Mutations in an antibody Fv against a Nostocales DUF5655 protein

The target is a DUF5655 domain-containing protein from Nostocales, possibly a single domain of it. Its site spans helices, strands and loops, with arginines and a lysine alongside hydrophobic side chains.

Target sequence: MAFTLTNSGWYEQELIEEFTTIVNQSFPEVGRLLKYCSVQLVQSFREQSHVHFVPYIVIYCPNHVFLSVRAQISVFRQVVKYIGLAEVICLNASRLLQDPKSRLKQDNPQLWLELQWIIAESANIQ

Starting Fv: VH: QVQLQESGAGLVKPSETLSLTCGVAGGSISGYWWSWIRQPPGKGLEWIGEIDDKGTTEYNPSLKSRVTISVDTSKSQFSLKLSSVTAADTAVYYCAREHYDYILGQGFDYWGQGTLVTVSS VL: DIQMTQSPSILSASVGDRVTITCRASQSIDFELAWYQQKPGKAPTLVIYDADRLQSGVPSRFSGTESGTEFTLTISSLQPDDFATYYCQQYDELPYTFGQGTKLEIK

Predicted complex (target, then binder):
């Protein structure tokens, strides 16, 4: 059984806040990039394997900051390891919304709306 | 556990049509894209095309004039027809599932065992 | 079409070695690249997707990195099961294209 992308449990929000706090305090330039992004905790596993049944941090970025955020992947991996998580993923929200093969709108309409929001906010900041 | 199996004639005469079927067992055909990929002996891999469960197709432009891919969801099968074959079409033909997941990634995560098709006079 | 160029074509190595295989795209593909392992007489199996994400069930000694249009597959401590041919594949745009392969063989 697959878990949905966002689950608003107390534990999950604390992990997102801990991740964000450490990045902002220890790597403030990287923290400024995260202001454009949506940071989520996701528990997912592929149907053909249950090996990856652990939570991930997912950083959804508007296109204009995506490369800058992804360039900091080693920082994010260091922070997730410190807080006891195994994986962090950076995804381009602008490309996800436009991908014709994507089932995002059907499978997770709340995330779809969240990504629409961060794209709209990014356009206003230019 | 998803399993894919290619079937069809292993020998095809030049100018005729190569025809293969891929059976899908242990999982749903819906919600995925299904590809044909070939490998000439001792050479690399070439993507031929793909189809989804709704019958939407995409073909390699180099082969598009000769390729038809179809799907039969009631039989959990999809098929390849390649017309006007020559010796250059001799290859191992694989069917594969393309899994797209905006969190867990993309790739050909299940492959059939492959079937050799020889084009010979 | 996006051309994928692998190097080296053949790599000889011993068990326990750290090995690196390189794949270069003819244009930007962001991180939309997969690595496959193929043993003789067998179908390819997915190793890495999205340039640096490990496929479920693949040993942690495998890793991927990207820099611009250059992608690497690294095996940190080579095991006997790892001797195979490796292919990169882009899925940034159609048609999907593969590198020509790197054969990893025992020294």
């Amino acid at each position: 059984m697959a878990f949905t992308l966002t689950n608003s449990g107390w534990y999950e929000q604390e992990l997102i806040e801990e991740f964000t706090t450490i990045v902002n305090q220890s790597f403030p330039e990287v923290g400024r990039l995260l202001k454009y992004c949506s940071v989520q905790l996701v528990q997912s596993f592929r149907e053909q394997s249950h090996v990856h049944f652990v939570p991930y941090i997912v950083i959804y970025c508007p296109n204009h900051v995506f490369l800058s955020v992804r360039a900091q992947i080693s920082v994010f991996r260091q922070v997730v390891k410190y807080i006891g998580l195994a994986e962090v993923i950076c995804l381009n929200a602008s490309r996800l919304l436009q991908d014709p093969k994507s089932r995002l709108k059907q499978d997770n309409p709340q995330l779809w709306l969240e990504l629409q929001w961060i794209i709209a906010e990014s356009a206003n900041i230019q | 556990q998803v399993q894919l199996q290619e079937s069809g004639a292993g020998l095809v005469k030049p100018s005729e049509t190569l025809s293969l079927t891929c059976g899908v067992a242990g999982g749903s055909i819906s919600g995925y894209w299904w590809s044909w990929i070939r490998q000439p002996p001792g050479k690399g891999l070439e993507w031929i095309g793909e189809i989804d469960d709704k019958g939407t197709t995409e073909y390699n432009p180099s082969l598009k004039s000769r390729v038809t891919i179809s799907v039969d969801t009631s039989k959990s099968q999809f098929s390849l027809k390649l017309s006007s074959v020559t010796a250059a079409d001799t290859a191992v033909y694989y069917c594969a599932r393309e899994h797209y997941d905006y969190i867990l990634g993309q790739g050909f995560d299940y492959w059939g065992q492959g079937t050799l098709v020889t084009v010979s006079s | 079409d996006i051309q994928m160029t692998q190097s080296p074509s053949i790599l000889s190595a011993s068990v326990g070695d750290r090995v690196t295989i390189t794949c270069r795209a003819s244009q930007s593909i962001d991180f939309e690249l997969a690595w496959y392992q193929q043993k003789p007489g067998k179908a390819p199996t997915l190793v890495i997707y999205d340039a640096d994400r490990l496929q479920s069930g693949v040993p942690s000694r495998f890793s991927g990195t990207e820099s611009g249009t250059e992608f690497t597959l690294t095996i940190s401590s080579l095991q006997p099961d790892d001797f195979a041919t490796y292919y990169c594949q882009q899925y940034d745009e159609l048609p999907y294209t593969f590198g020509q392969g790197t054969k990893l063989e025992i020294k």

Residues are numbered sequentially along each chain. All structures and outcomes here come from computational prediction, and none from an assay.

In the starting complex, heavy Trp33, Glu50 and Glu98 and light Tyr96 surround target Lys101, while CDR-H3 rests against target Val42, Tyr56, Leu96 and Leu104. Light-chain carboxylates pair with target Arg70, Arg77 and Arg95.

Trial 1. Light S56E, in CDR-L2, leaves predicted affinity about the same as in the starting design, which remains the current lead. Serine has no lasting contact, whereas glutamate lies against target Gln48 but brings its charge near target Glu47. Light Glu32 also loses its salt bridge to target Arg95, so gains and costs may cancel.

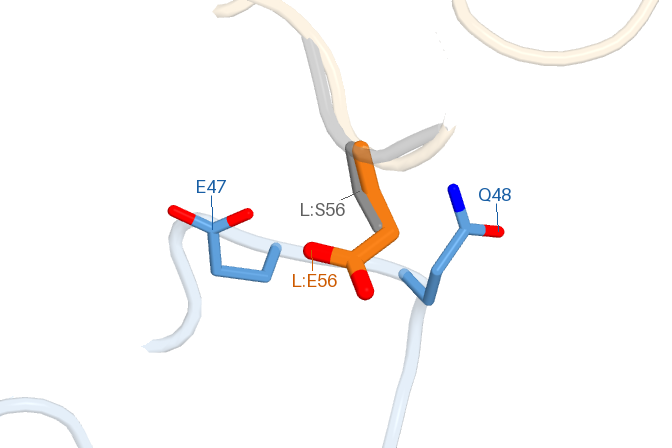
Light S56E is shown near target Glu47 and Gln48, with the old binder overlaid on the new pose, the old side chain gray, the new one orange and target residues blue. Each close-up shows one of several predicted models, with close polar atoms joined by dashes; the discussion ignores those that don't recur across predictions.

Trial 2. With heavy G31K in CDR-H1, predicted affinity is essentially unchanged. Glycine only grazes target Arg103, and lysine packs against it. Both side chains are positive, which may limit the value of that contact. The current lead keeps glycine.

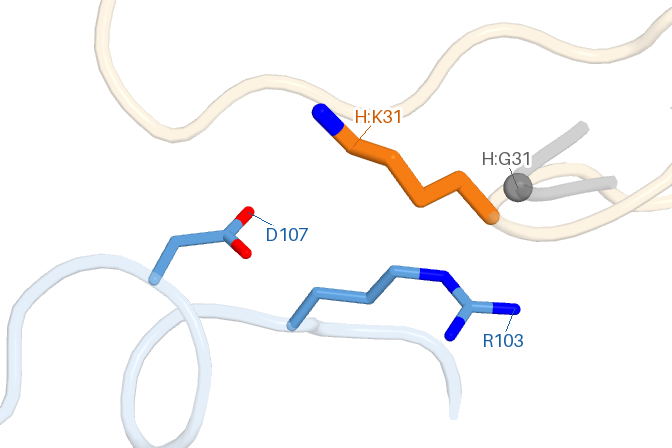
Heavy G31K is shown with target Arg103 and Asp107.

Trial 3. Light S56I makes little difference to predicted affinity. Unlike serine, isoleucine reaches target Arg46 and Gln48, and heavy Arg97 gains a salt bridge to target Glu47. Neither a charged nor a hydrophobic replacement helps, suggesting that contact from this position matters little. Serine stays.

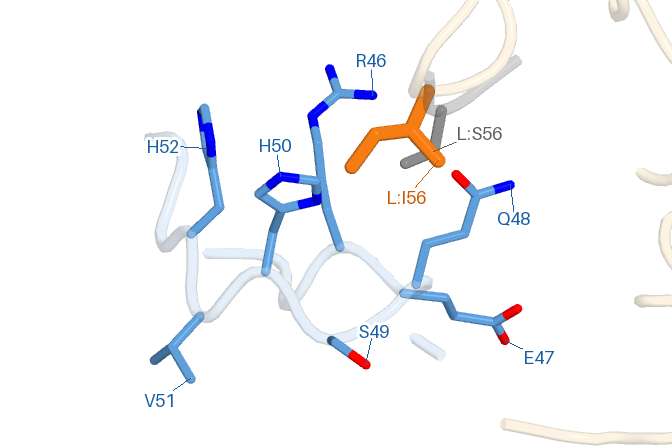
Light S56I appears beside the target stretch from Arg46 to His52.

Trial 4. Heavy Y32D, in CDR-H1, holds predicted affinity about level and is not kept. Tyrosine just brushes target Glu47, and aspartate finds no regular partner, so there is probably little to lose. Elsewhere, light Asp30 gains packing against target Arg95.

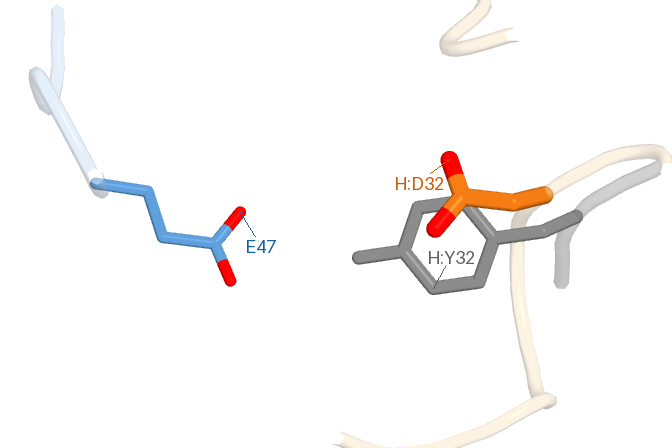
Heavy Y32D is drawn with target Glu47.

Trial 5. Light D92Y, in CDR-L3, increases predicted affinity and enters the current lead. Aspartate forms a salt bridge with target Arg95; tyrosine instead packs against that arginine and makes a backbone hydrogen bond to it. Light Asp30 and Glu32 already pair with the same arginine in the starting design, so an aromatic surface may be worth more than another acid.

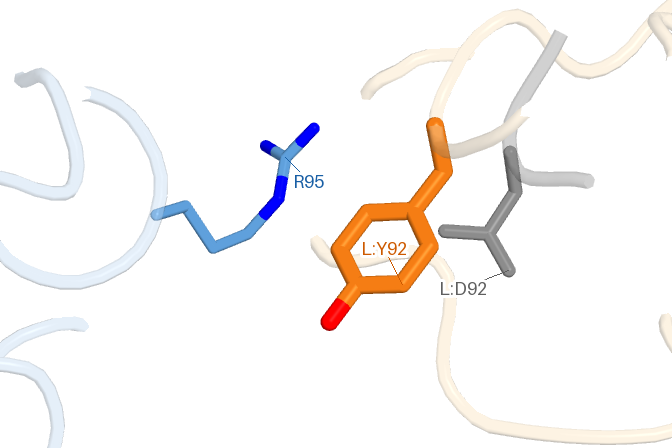
Light D92Y is shown with target Arg95.

Trial 6. Predicted affinity increases with heavy K54R in CDR-H2, and the mutation is carried forward. Both residues place a positive charge near target Arg103, but arginine also packs against it. Its flat guanidinium group spreads the charge and may offer enough contact to offset the repulsion.

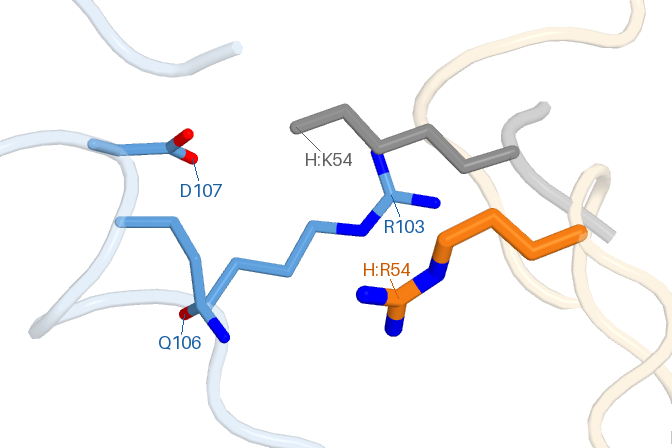
Heavy K54R appears with target Arg103, Gln106 and Asp107.

Trial 7. Heavy W33Y, in CDR-H1, has no clear effect on predicted affinity. Either ring lies against target Lys101, which suggests that both aromatics serve. Heavy Tyr102 gains contact with target Leu96 and Ser102, while heavy Arg54 stops packing against target Arg103. Tryptophan is retained.

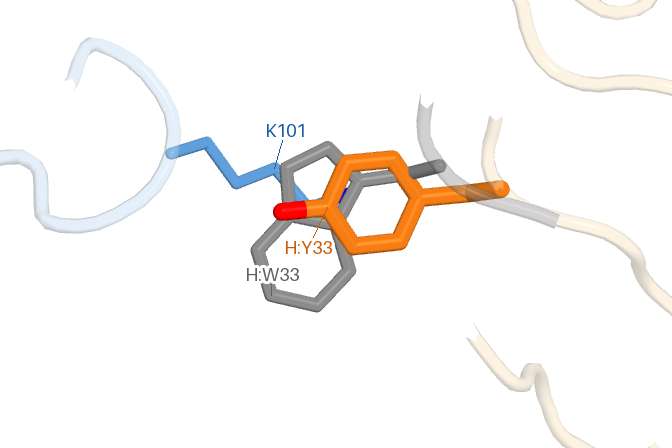
Heavy W33Y is drawn beside target Lys101.

Trial 8. Heavy H99D, in CDR-H3, brings an increase in predicted affinity and joins the current lead. Histidine scarcely reaches target Arg46, whereas aspartate forms a salt bridge with it. Pairing this loop arginine with an acid apparently outweighs the lost packing between heavy Tyr100 and target Ser102.

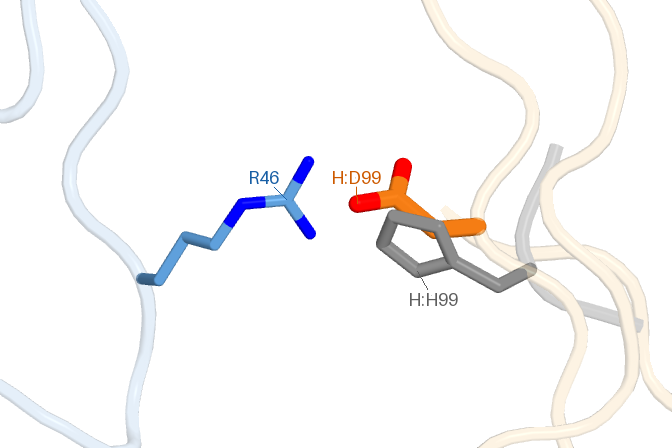
Heavy H99D is shown with target Arg46.

Trial 9. With heavy I103L in CDR-H3, predicted affinity decreases, so isoleucine stays. Isoleucine sits against target Tyr56, but leucine only skims target Leu91. Heavy Tyr100 also loses its packing against target Asp99, and light Asp50 its backbone hydrogen bond to target Arg70. Moving the side-chain branch seems to loosen the fit to the target's strands in this background.

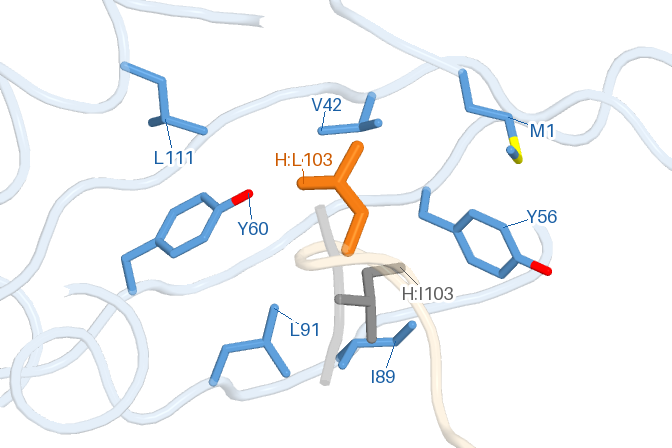
Heavy I103L appears among target residues including Val42, Tyr56, Tyr60 and Leu91.

Trial 10. Heavy G105D, in CDR-H3, increases predicted affinity and is adopted. Neither residue holds a contact with the target, so the effect appears indirect. Heavy Asp101 gains a salt bridge to target Arg46, and heavy Ile103 a backbone hydrogen bond to target Tyr56. Replacing a flexible glycine may favor a loop shape that positions these neighbors.

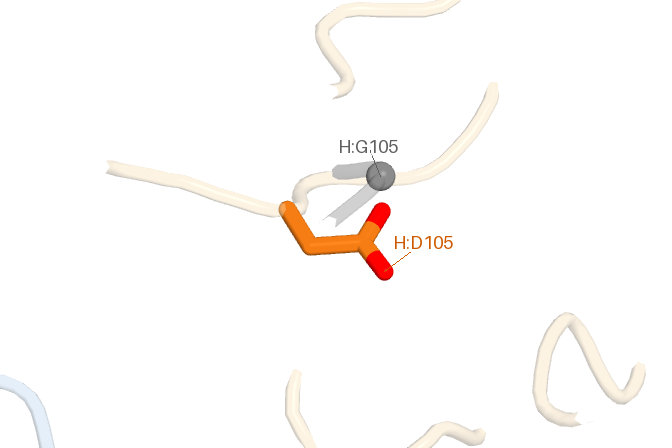
Heavy G105D is shown with no target residue near enough to draw.

Trial 11. Predicted affinity stays about the same with heavy G31Q. Glycine now makes a backbone hydrogen bond to target Arg46, which glutamine trades for glancing contact with target Arg46, Arg103 and Asp107. Light Arg53 also picks up contact with target Glu87. As with lysine, a longer side chain shows no net benefit, and glycine remains.

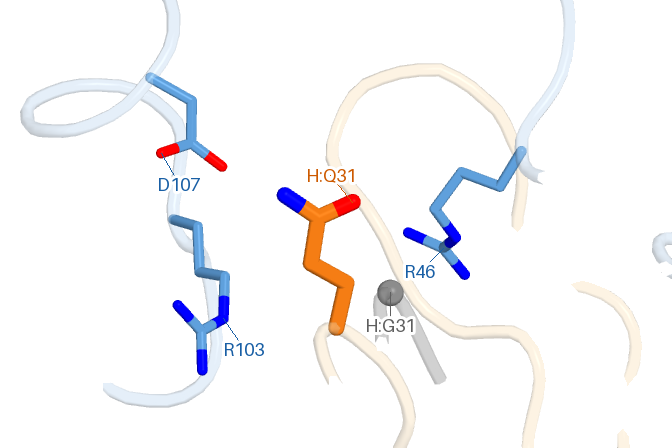
Heavy G31Q is drawn with target Arg46, Arg103 and Asp107.

Trial 12. Heavy Q106Y, in CDR-H3, decreases predicted affinity and is set aside. Glutamine lightly touches target Gln48, while tyrosine packs against target Arg46. Heavy Tyr102 gains a hydrogen bond to target Asn108, and heavy Leu104 meets target Ile89. However, the backbone hydrogen bonds from heavy Tyr102 to target Tyr60 and heavy Ile103 to target Tyr56 disappear, as does the salt bridge from light Asp50 to target Arg70. The bulky ring may shift the loop away from more valuable interactions.

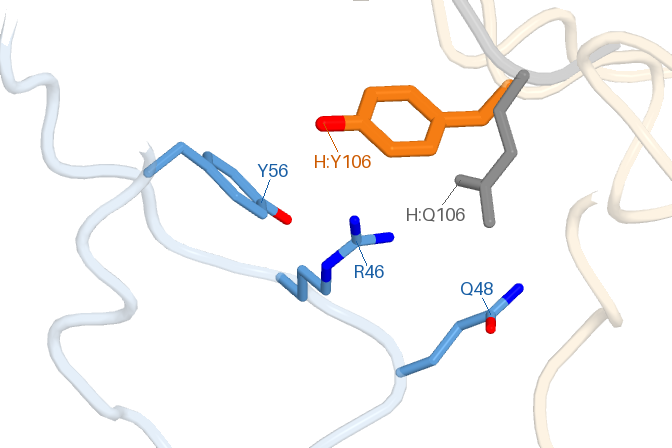
Heavy Q106Y appears with target Arg46, Gln48 and Tyr56.

Trial 13. Heavy I103L, now on a current lead carrying heavy Asp105, leaves predicted affinity about unchanged. Leucine keeps isoleucine's packing against target Val42 and its backbone hydrogen bond to target Tyr56. Heavy Tyr32 and Tyr110 gain hydrogen bonds to the target Glu47 backbone and target His50, respectively, and heavy Tyr102 meets target Asp107. The contrast with trial 9 suggests that heavy Asp105 makes the loop more tolerant. Isoleucine is kept.

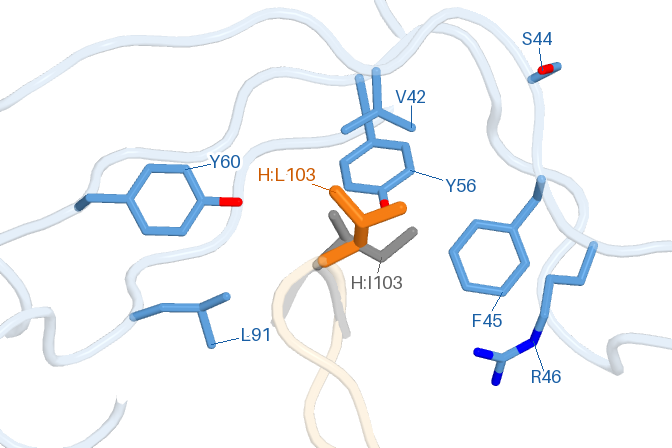
Heavy I103L is shown with target residues including Val42, Ser44, Arg46 and Tyr56.

Trial 14. Predicted affinity decreases with light F31H in CDR-L1. Phenylalanine covers Phe66, Leu67 and Arg70 on a target helix, and histidine loses the leucine contact. The smaller, more polar ring probably suits this hydrophobic patch less well, and phenylalanine stays.

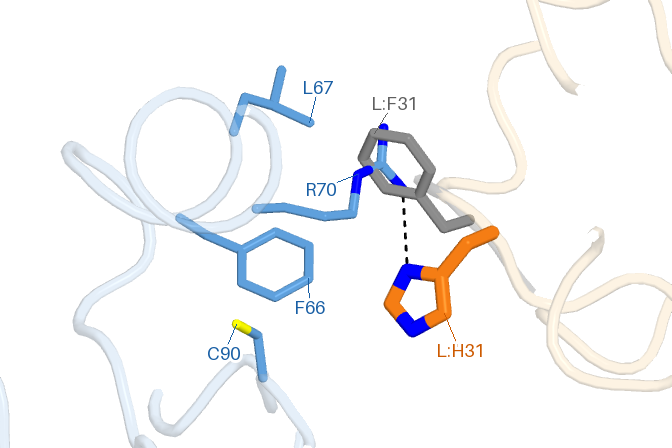
Light F31H is drawn with target Phe66, Leu67, Arg70 and Cys90.

Trial 15. Heavy E50Q, in CDR-H2, hardly moves predicted affinity and is not adopted. Glutamate's salt bridge to target Lys101 gives way to a faint contact. Heavy Glu98 may be enough to balance that lysine. New contacts may also compensate: heavy Tyr32 hydrogen-bonds to the target Glu47 backbone and heavy Tyr110 to target His50, while light Arg53 meets target Glu87.

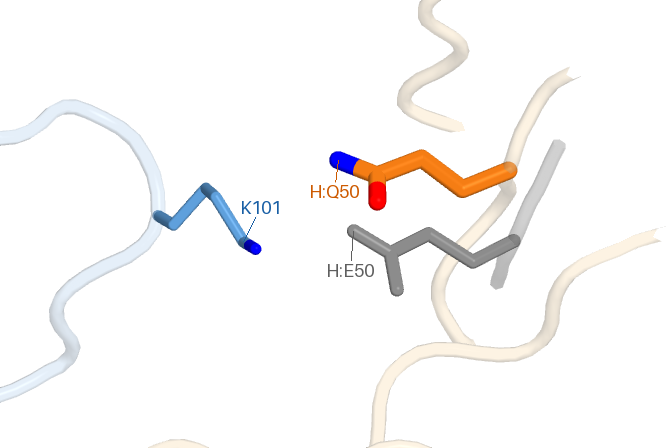
Heavy E50Q appears beside target Lys101.

The best design overall carries heavy K54R/H99D/G105D and light D92Y, and its predicted affinity is far higher than that of the start. Its interface is modelled with confidence.

Final Fv: VH: QVQLQESGAGLVKPSETLSLTCGVAGGSISGYWWSWIRQPPGKGLEWIGEIDDRGTTEYNPSLKSRVTISVDTSKSQFSLKLSSVTAADTAVYYCAREDYDYILDQGFDYWGQGTLVTVSS VL: DIQMTQSPSILSASVGDRVTITCRASQSIDFELAWYQQKPGKAPTLVIYDADRLQSGVPSRFSGTESGTEFTLTISSLQPDDFATYYCQQYYELPYTFGQGTKLEIK

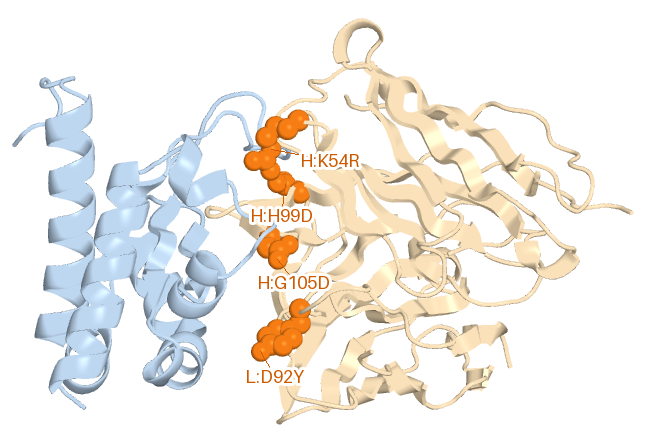
The whole final complex is shown with the target pale blue, the binder pale orange and side chains that differ from the start as orange spheres.

The predictions favor a binder that meets this target's basic residues with both acids and flat side chains. Heavy Asp99 and Asp101 pair with target Arg46, light Asp50 and Asp52 with target Arg70, and light Asp52 also with target Arg77. Where an acid is already present, added packing appears useful: light Tyr92 joins light Glu32 at target Arg95, and heavy Arg54 joins heavy Asp53 at target Arg103. Target Lys101 takes an aromatic at heavy 33 together with heavy Glu98 and light Tyr96, while the charge at heavy 50 seems dispensable.

On the hydrophobic surfaces, the predictions favor phenylalanine at light 31 and isoleucine at heavy 103, beside the extensively packed heavy Tyr102. Aspartate at heavy 105 is preferred to glycine, probably for loop shape. They disfavor histidine at light 31, tyrosine at heavy 106, and leucine at heavy 103 while heavy 105 is glycine. The larger side chains tried at heavy 31 and light 56 bring no predicted gain.